# Design review: a nanobody against an Actinomycetes VOC domain-containing protein

The target is a VOC domain-containing protein from Actinomycetes.

Target sequence: MSLQGELVSFVASTDLDVSEMFYVETLGLTRVSRDEFALAVDCNGALLRVTLVQAKADTGYTVLGWKVADLNEVVDSLRSKGIEFTEYPGMDQDEHAAWLAPDGIRVAWFRDPHGNVLSLFEEPN

Starting nanobody, numbered sequentially along the chain: QWQLVESGGGLVQAGGSLRLSCTASGFTVSSYVMGWYRQTAGNEREWVAMIYPSGRTRYADSVKGRFTISRDNAKNTVYLQMNSLKPEDTAVYYCAAYIHRNWMPGYVEYYWGQGTPVTVSS

A model of the two together, with the target as the first chain:
């Protein structure tokens, strides 16, 4: 029998007010609930828990990713809301900060206010 | 087998010029971000310049206006033209290919050449 639960994602935050502004207001995700320990948002049918911690490590690894139909459009939209997409000098990124992976997938990265690395990716047609 | 071979290093007077070459085999230089680093004894390697598949270039502040990175795709070779050389440019120069194989953006693999020494005398 395989693991039969619904997946829940977790990210760490040191300030849930800042996180709510980012995930709900800027990214437009739906708030599900909030208490003094966590903010829960709906990520298009999957639950994300933003968990309050005293301090978090900054690893630089991607913790969340969204598959999108049109990467350029989403990047432009999020930039208009003040999001800066991360540039990595050793990586070949285009004007939308997108890296073309060997398998033809385009990927762009940004960070939440606590440095959690988030990504957008677009599969080739 | 991937291989990077640097050449063109040597002894040069301050104010002079040198052209370093990095010839690749086993892969195409225009498909990767290629760069130059330099290292003095007892120190970490210092980034100098890079060239992207698109042809876009970037330079460390210490060499801007004096060094030019370029590429000859027909020869599968990357160059570093070094002008107005200073004694502080004395180092072993390394060619590198930047390898990204997955979606972890903080994880980069480097493939290095053997290095070519440059000495700038006063």
């Amino acid at each position: 029998m395989s693991l039969q639960g619904e997946l829940v994602s977790f990210v760490a935050s040191t300030d849930l007010d800042v996180s709510e502004m980012f995930y709900v207001e800027t990214l437009g995700l739906t708030r599900v609930s909030r208490d003094e320990f966590a903010l829960a948002v709906d990520c298009n049918g999957a639950l994300l828990r933003v968990t309050l911690v005293q301090a978090k490590a900054d690893t630089g690894y991607t913790v969340l990713g969204w598959k999108v139909a049109d990467l350029n459009e989403v990047v432009d939209s999020l930039r208009s809301k003040g999001i800066e997409f991360t540039e990595y000098p050793g990586m070949d990124q285009d004007e939308h900060a997108a890296w073309l992976a060997p398998d033809g997938i385009r990927v762009a990265w940004f960070r939440d206010p606590h440095g959690n690395v988030l990504s957008l990716f677009e599969e080739p047609n | 087998q991937w291989q990077l071979v640097e050449s063109g290093g040597g002894l040069v007077q301050a104010g002079g010029s040198l052209r370093l070459s990095c010839t690749a085999s086993g892969f195409t230089v225009s498909s990767y971000v290629m760069g130059w680093y330099r290292q003095t004894a007892g120190n970490e390697r210092e980034w100098v310049a890079m060239i992207y598949p698109s042809g876009r270039t970037r330079y460390a502040d210490s060499v801007k206006g004096r060094f030019t990175i370029s590429r000859d795709n027909a020869k599968n070779t990357v160059y570093l033209q070094m002008n107005s050389l200073k004694p502080e440019d004395t180092a072993v120069y390394y060619c590198a290919a930047y390898i990204h194989r997955n979606w972890m953006p903080g994880y980069v693999e480097y493939y290095w050449g053997q290095g070519t020494p440059v000495t700038v005398s006063s």

Every structure and binding effect described here is a computational prediction, not a measurement.

## 1. R58W

By the model's reckoning, the R58W variant is a weaker binder than the starting design. In CDR2, the nanobody's R58 rests against target P89, and with tryptophan there the complex cannot be placed reliably. A broad, rigid ring may be hard to accommodate beside this target loop. The starting sequence remains the working design.

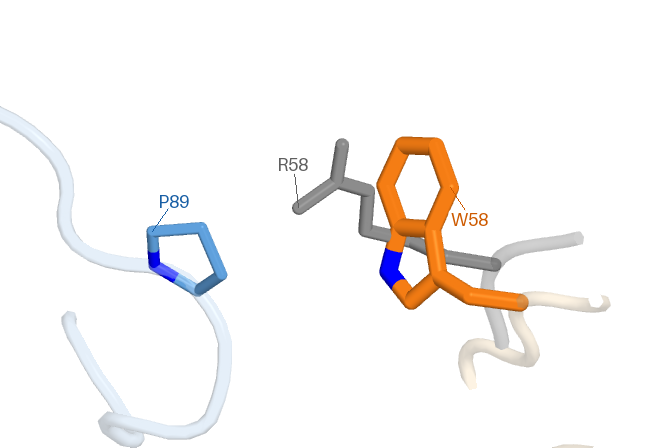
R58W beside target P89, with the old side chain in gray, the new one in orange and target residues in blue. Here and below, any dashes link polar atoms that lie close in one sampled model; a bond that most other predictions lack is treated as absent in the text.

## 2. R58M

Our model suggests that R58M has little effect on recognition of the target. Methionine gives up arginine's contact with target P89 and finds no lasting partner. Nearby, binder M50 picks up target G90, and binder Y52 moves its hydrogen bond from the backbone of P89 to that of G90. These adjustments may offset the loss, and the positive charge seems dispensable here. The change is not kept.

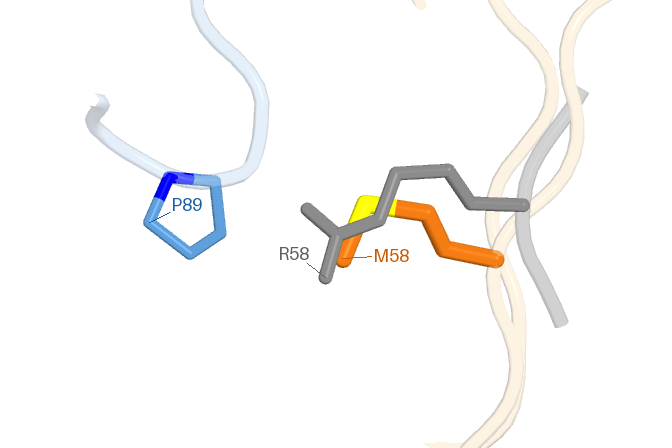
R58M beside target P89.

## 3. Y98P

The predicted affinity of the Y98P variant, set against the working design, comes out far ahead. Both tyrosine and proline at this CDR3 position touch target G90. Elsewhere, the nanobody's framework residue W47 gains contact with target P89, while its P53 leaves target D92.

A compact proline plausibly lets the target loop settle better against the nanobody, and its restricted backbone may also steady CDR3. Y98P enters the working design.

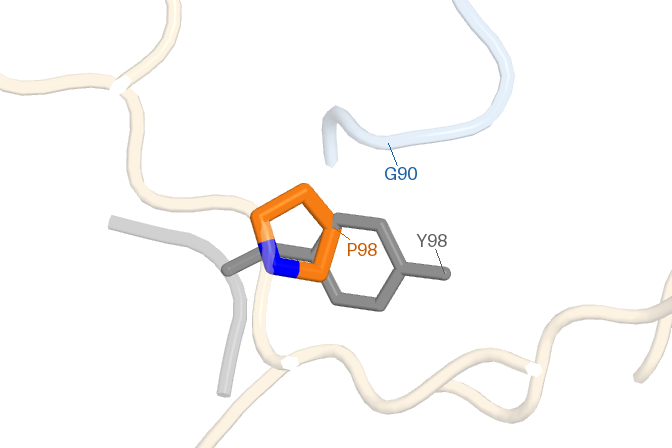
Y98P beside target G90.

## 4. Y52F

The model rates the Y52F candidate a weaker binder than the working design. The nanobody's Y52, in CDR2, lies against target D92 and hydrogen-bonds to the backbone of target P89. Phenylalanine keeps the D92 contact but has no hydroxyl to make the bond, and binder P98 also loses touch with target G90. The hydroxyl probably helps hold the loop in position, so Y52 stays.

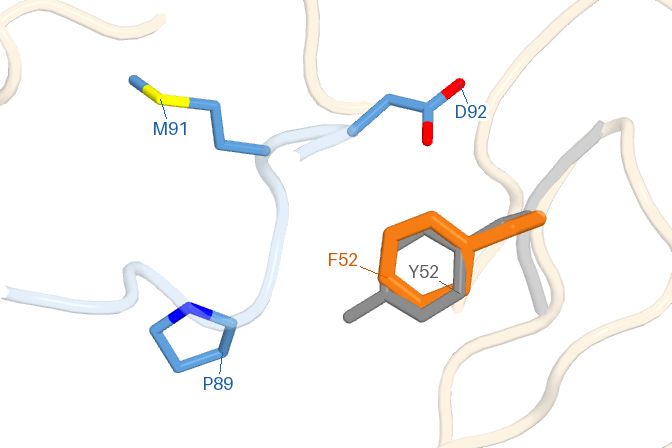
Y52F with target P89, M91 and D92.

## 5. W103L

Our model suggests that W103L severely hinders recognition of the target. The nanobody's W103, in CDR3, sits against the target's hydrophobic strand residues I105, V107 and F121, while its backbone hydrogen-bonds to target T62 and W109. The leucine variant has no dependable binding mode. Leucine is also hydrophobic, so the size and flat shape of the indole are likely what this surface needs. W103 is retained.

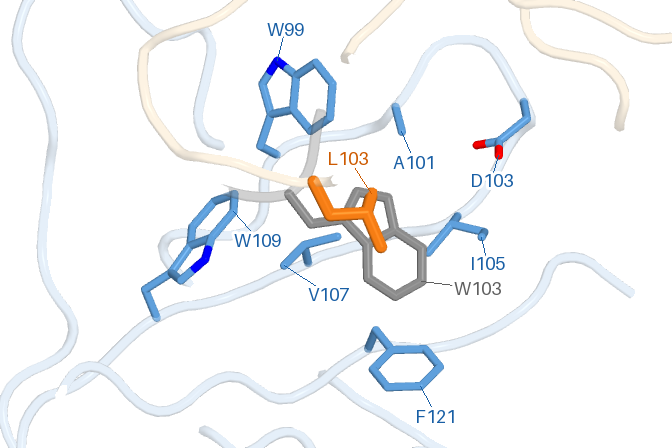
W103L among target W99, A101, D103, I105, V107, W109 and F121.

## 6. H100S

In computed affinity, the H100S variant falls far behind the working design. The ring of H100, in the nanobody's CDR3, meets target M91 and W99, and with serine the model cannot settle on a complex. Methionine and tryptophan both pair well with aromatic rings, and serine is presumably too short to reach them. The change is dropped.

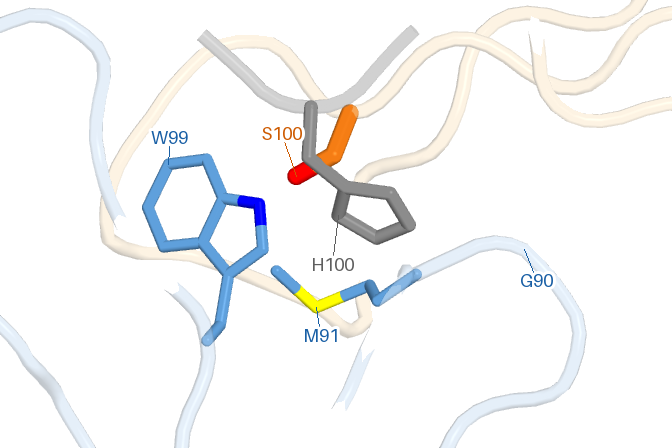
H100S with target G90, M91 and W99.

## 7. W103S

By the model's reckoning, the W103S variant is a much weaker binder than the working design. Serine removes the ring system that covers target I105, V107 and F121, and no trustworthy arrangement emerges. The backbone hydrogen bonds to target T62 and W109 need no particular side chain in principle, but together with the leucine result, this suggests that the indole seats that stretch of CDR3. Tryptophan stays.

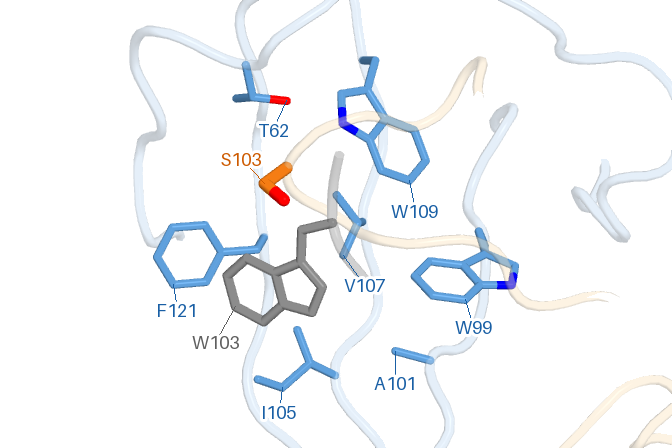
W103S among target T62, W99, A101, I105, V107, W109 and F121.

## 8. R58T

The prediction is that R58T strongly impairs recognition of the target. Threonine does not maintain arginine's contact with target P89. That same proline also loses its contact with binder W47 and its backbone hydrogen bond from binder Y52, although binder P53 returns to target D92.

With methionine tolerated and tryptophan disfavored, position 58 seems to prefer a long, flexible side chain to a bulky or β-branched one. That inference is tentative, because those two candidates lack Y98P. R58 remains.

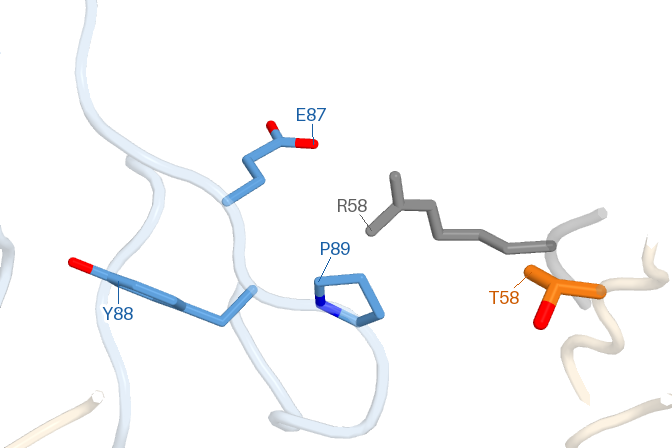
R58T with target E87, Y88 and P89.

## 9. R56Y

The modelled affinity of the R56Y variant comes out far behind that of the working design. The nanobody's R56, in CDR2, only grazes target D92 and Q93, yet the tyrosine variant cannot be positioned with any certainty. Such light contacts do not explain so large an effect, though losing a positive charge near acidic D92 may contribute. The change is set aside.

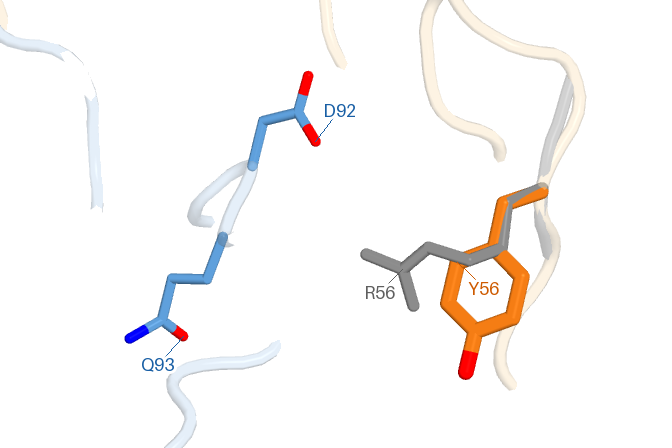
R56Y near target D92 and Q93, with the variant overlaid on the working design's pose.

## 10. V33K

The model judges the V33K candidate a far weaker binder than the working design. In CDR1, the nanobody's V33 fits against target G90 and D92, whereas lysine leaves the binding geometry unresolved. Although lysine could in principle pair with the aspartate, it probably crowds the loop or buries its charge in a space suited to a small nonpolar group. V33 is kept.

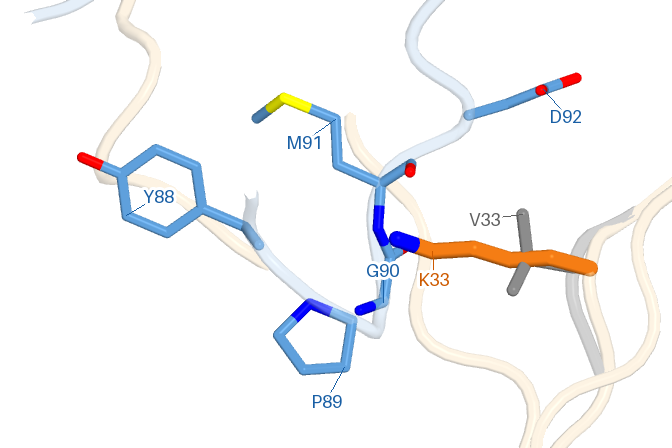
V33K near target Y88, P89, G90, M91 and D92, with the variant overlaid on the working design's pose.

## 11. P105V

Our model suggests that P105V hinders recognition of the target. The nanobody's P105, in CDR3, nestles against target Y88 and W109, while valine touches target Y61 instead. Binder W103 loses its backbone hydrogen bond to target W109, and binder M104 parts from target Y61 and T62.

New contacts, from binder H100 to target W109 and from binder W103 to target W99 and A101, apparently do not compensate. Proline likely both fits the aromatic pair and shapes the CDR3 turn, and it stays.

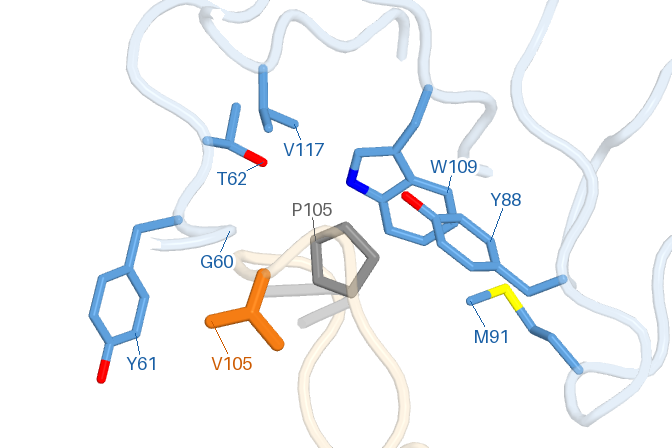
P105V with target residues including Y61, T62, Y88 and W109.

## 12. M104E

Set against the working design, the M104E variant comes out ahead in predicted affinity. Methionine at this CDR3 position leans on target Y61 and T62, and glutamate trades that packing for a hydrogen bond to the T62 backbone. A carboxylate is a good acceptor for a backbone amide, so it may suit this loop better than a nonpolar chain does. M104E joins Y98P in the working design.

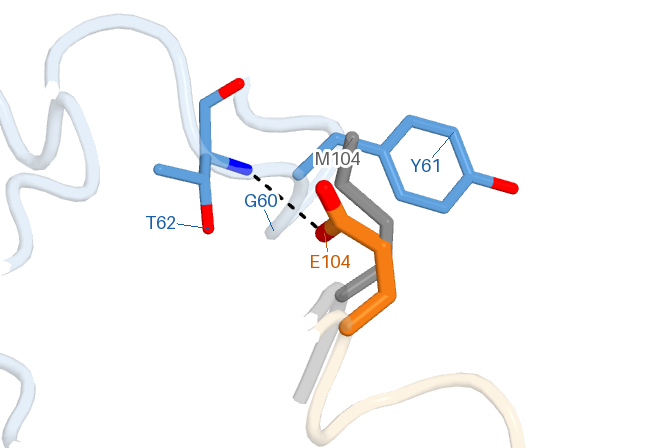
M104E with target G60, Y61 and T62.

## 13. H100Y

By the model's reckoning, the H100Y variant is about as good a binder as the working design. Tyrosine keeps histidine's contacts with target M91 and W99 and adds target G90, while binder W103 gains a hydrogen bond to target D103. The additions bring no clear benefit. Read alongside H100S, this suggests that the position needs an aromatic ring and that either will serve. H100 remains.

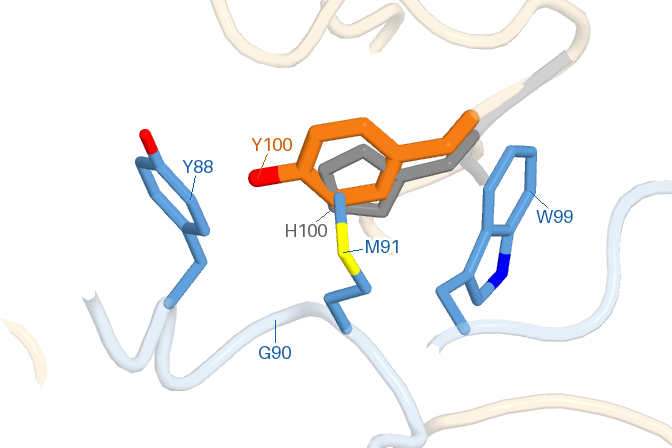
H100Y with target Y88, G90, M91 and W99.

## 14. N102T

Our model suggests that N102T enhances recognition of the target. Asparagine and threonine at this CDR3 position both merely brush target W99, and the contact gained lies elsewhere, between binder R58 and target P89. The local contacts do not explain the result, though β-branched threonine might favor a useful backbone shape next to binder W103. N102T is carried forward.

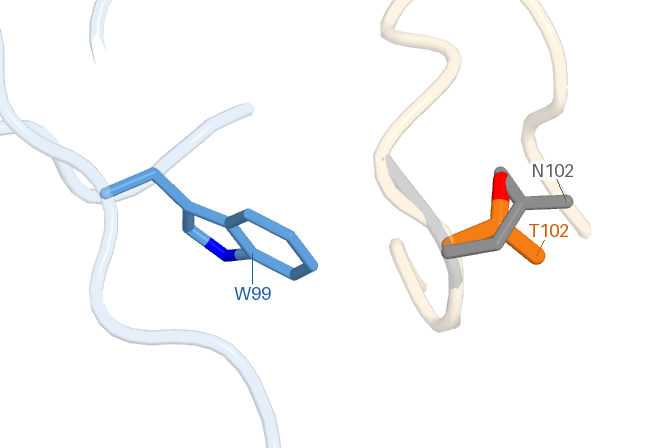
N102T beside target W99.

## 15. P98F

The predicted affinity of the P98F variant falls far behind that of the working design. Phenylalanine still touches target G90, and binder P53 regains target D92. However, binder W47 separates from target P89, binder Y52 leaves D92, and binder R56 loses a hydrogen bond that it makes to the target's Q93 backbone in the working design.

The shifts at W47 and P53 reverse those seen with Y98P, supporting the inference that an aromatic ring at position 98 displaces the target loop. Proline stays.

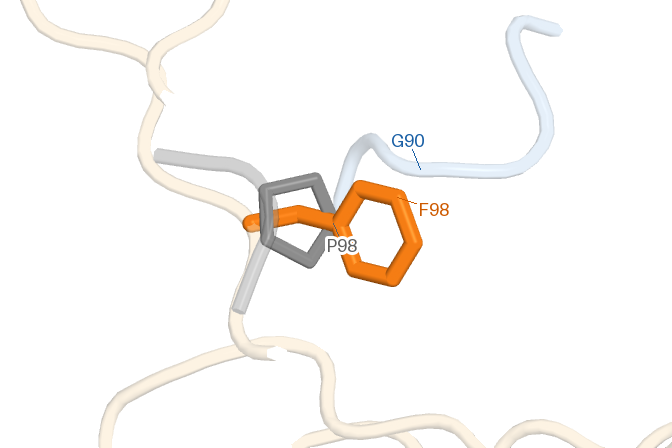
P98F beside target G90.

## The best design and what the target wants

The best design in the series is Y98P+N102T+M104E. It is predicted to bind far better than the starting nanobody, and its interface is modelled with confidence.

Final sequence: QWQLVESGGGLVQAGGSLRLSCTASGFTVSSYVMGWYRQTAGNEREWVAMIYPSGRTRYADSVKGRFTISRDNAKNTVYLQMNSLKPEDTAVYYCAAPIHRTWEPGYVEYYWGQGTPVTVSS

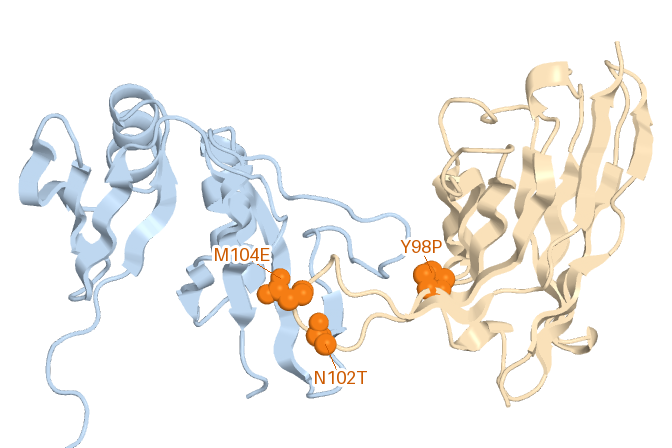
The final complex, with the target in pale blue, the nanobody in pale orange and the side chains that differ from the start as orange spheres.

The predictions favor a binder that holds the target's P89–Q93 loop closely, partly through its backbone. On the nanobody, this means a compact proline at 98, a small nonpolar V33, the hydroxyl of Y52 and arginine at 56. Binder W47, M50 and R58 gather around target P89, and position 58 appears to need a long, flexible chain.

Along the rest of CDR3, they favor tryptophan at 103 against target I105, V107 and F121, histidine or tyrosine at 100 against target M91 and W99, and proline at 105 against target Y88 and W109. Glutamate at 104 suits the target's T62 backbone, and threonine is preferred to asparagine at 102 for less clear reasons.

In the binder, the predictions argue against aromatic rings at 56, 58 or 98, threonine at 58, lysine at 33, smaller side chains at 100 or 103, and removal of the Y52 hydroxyl or the P105 ring.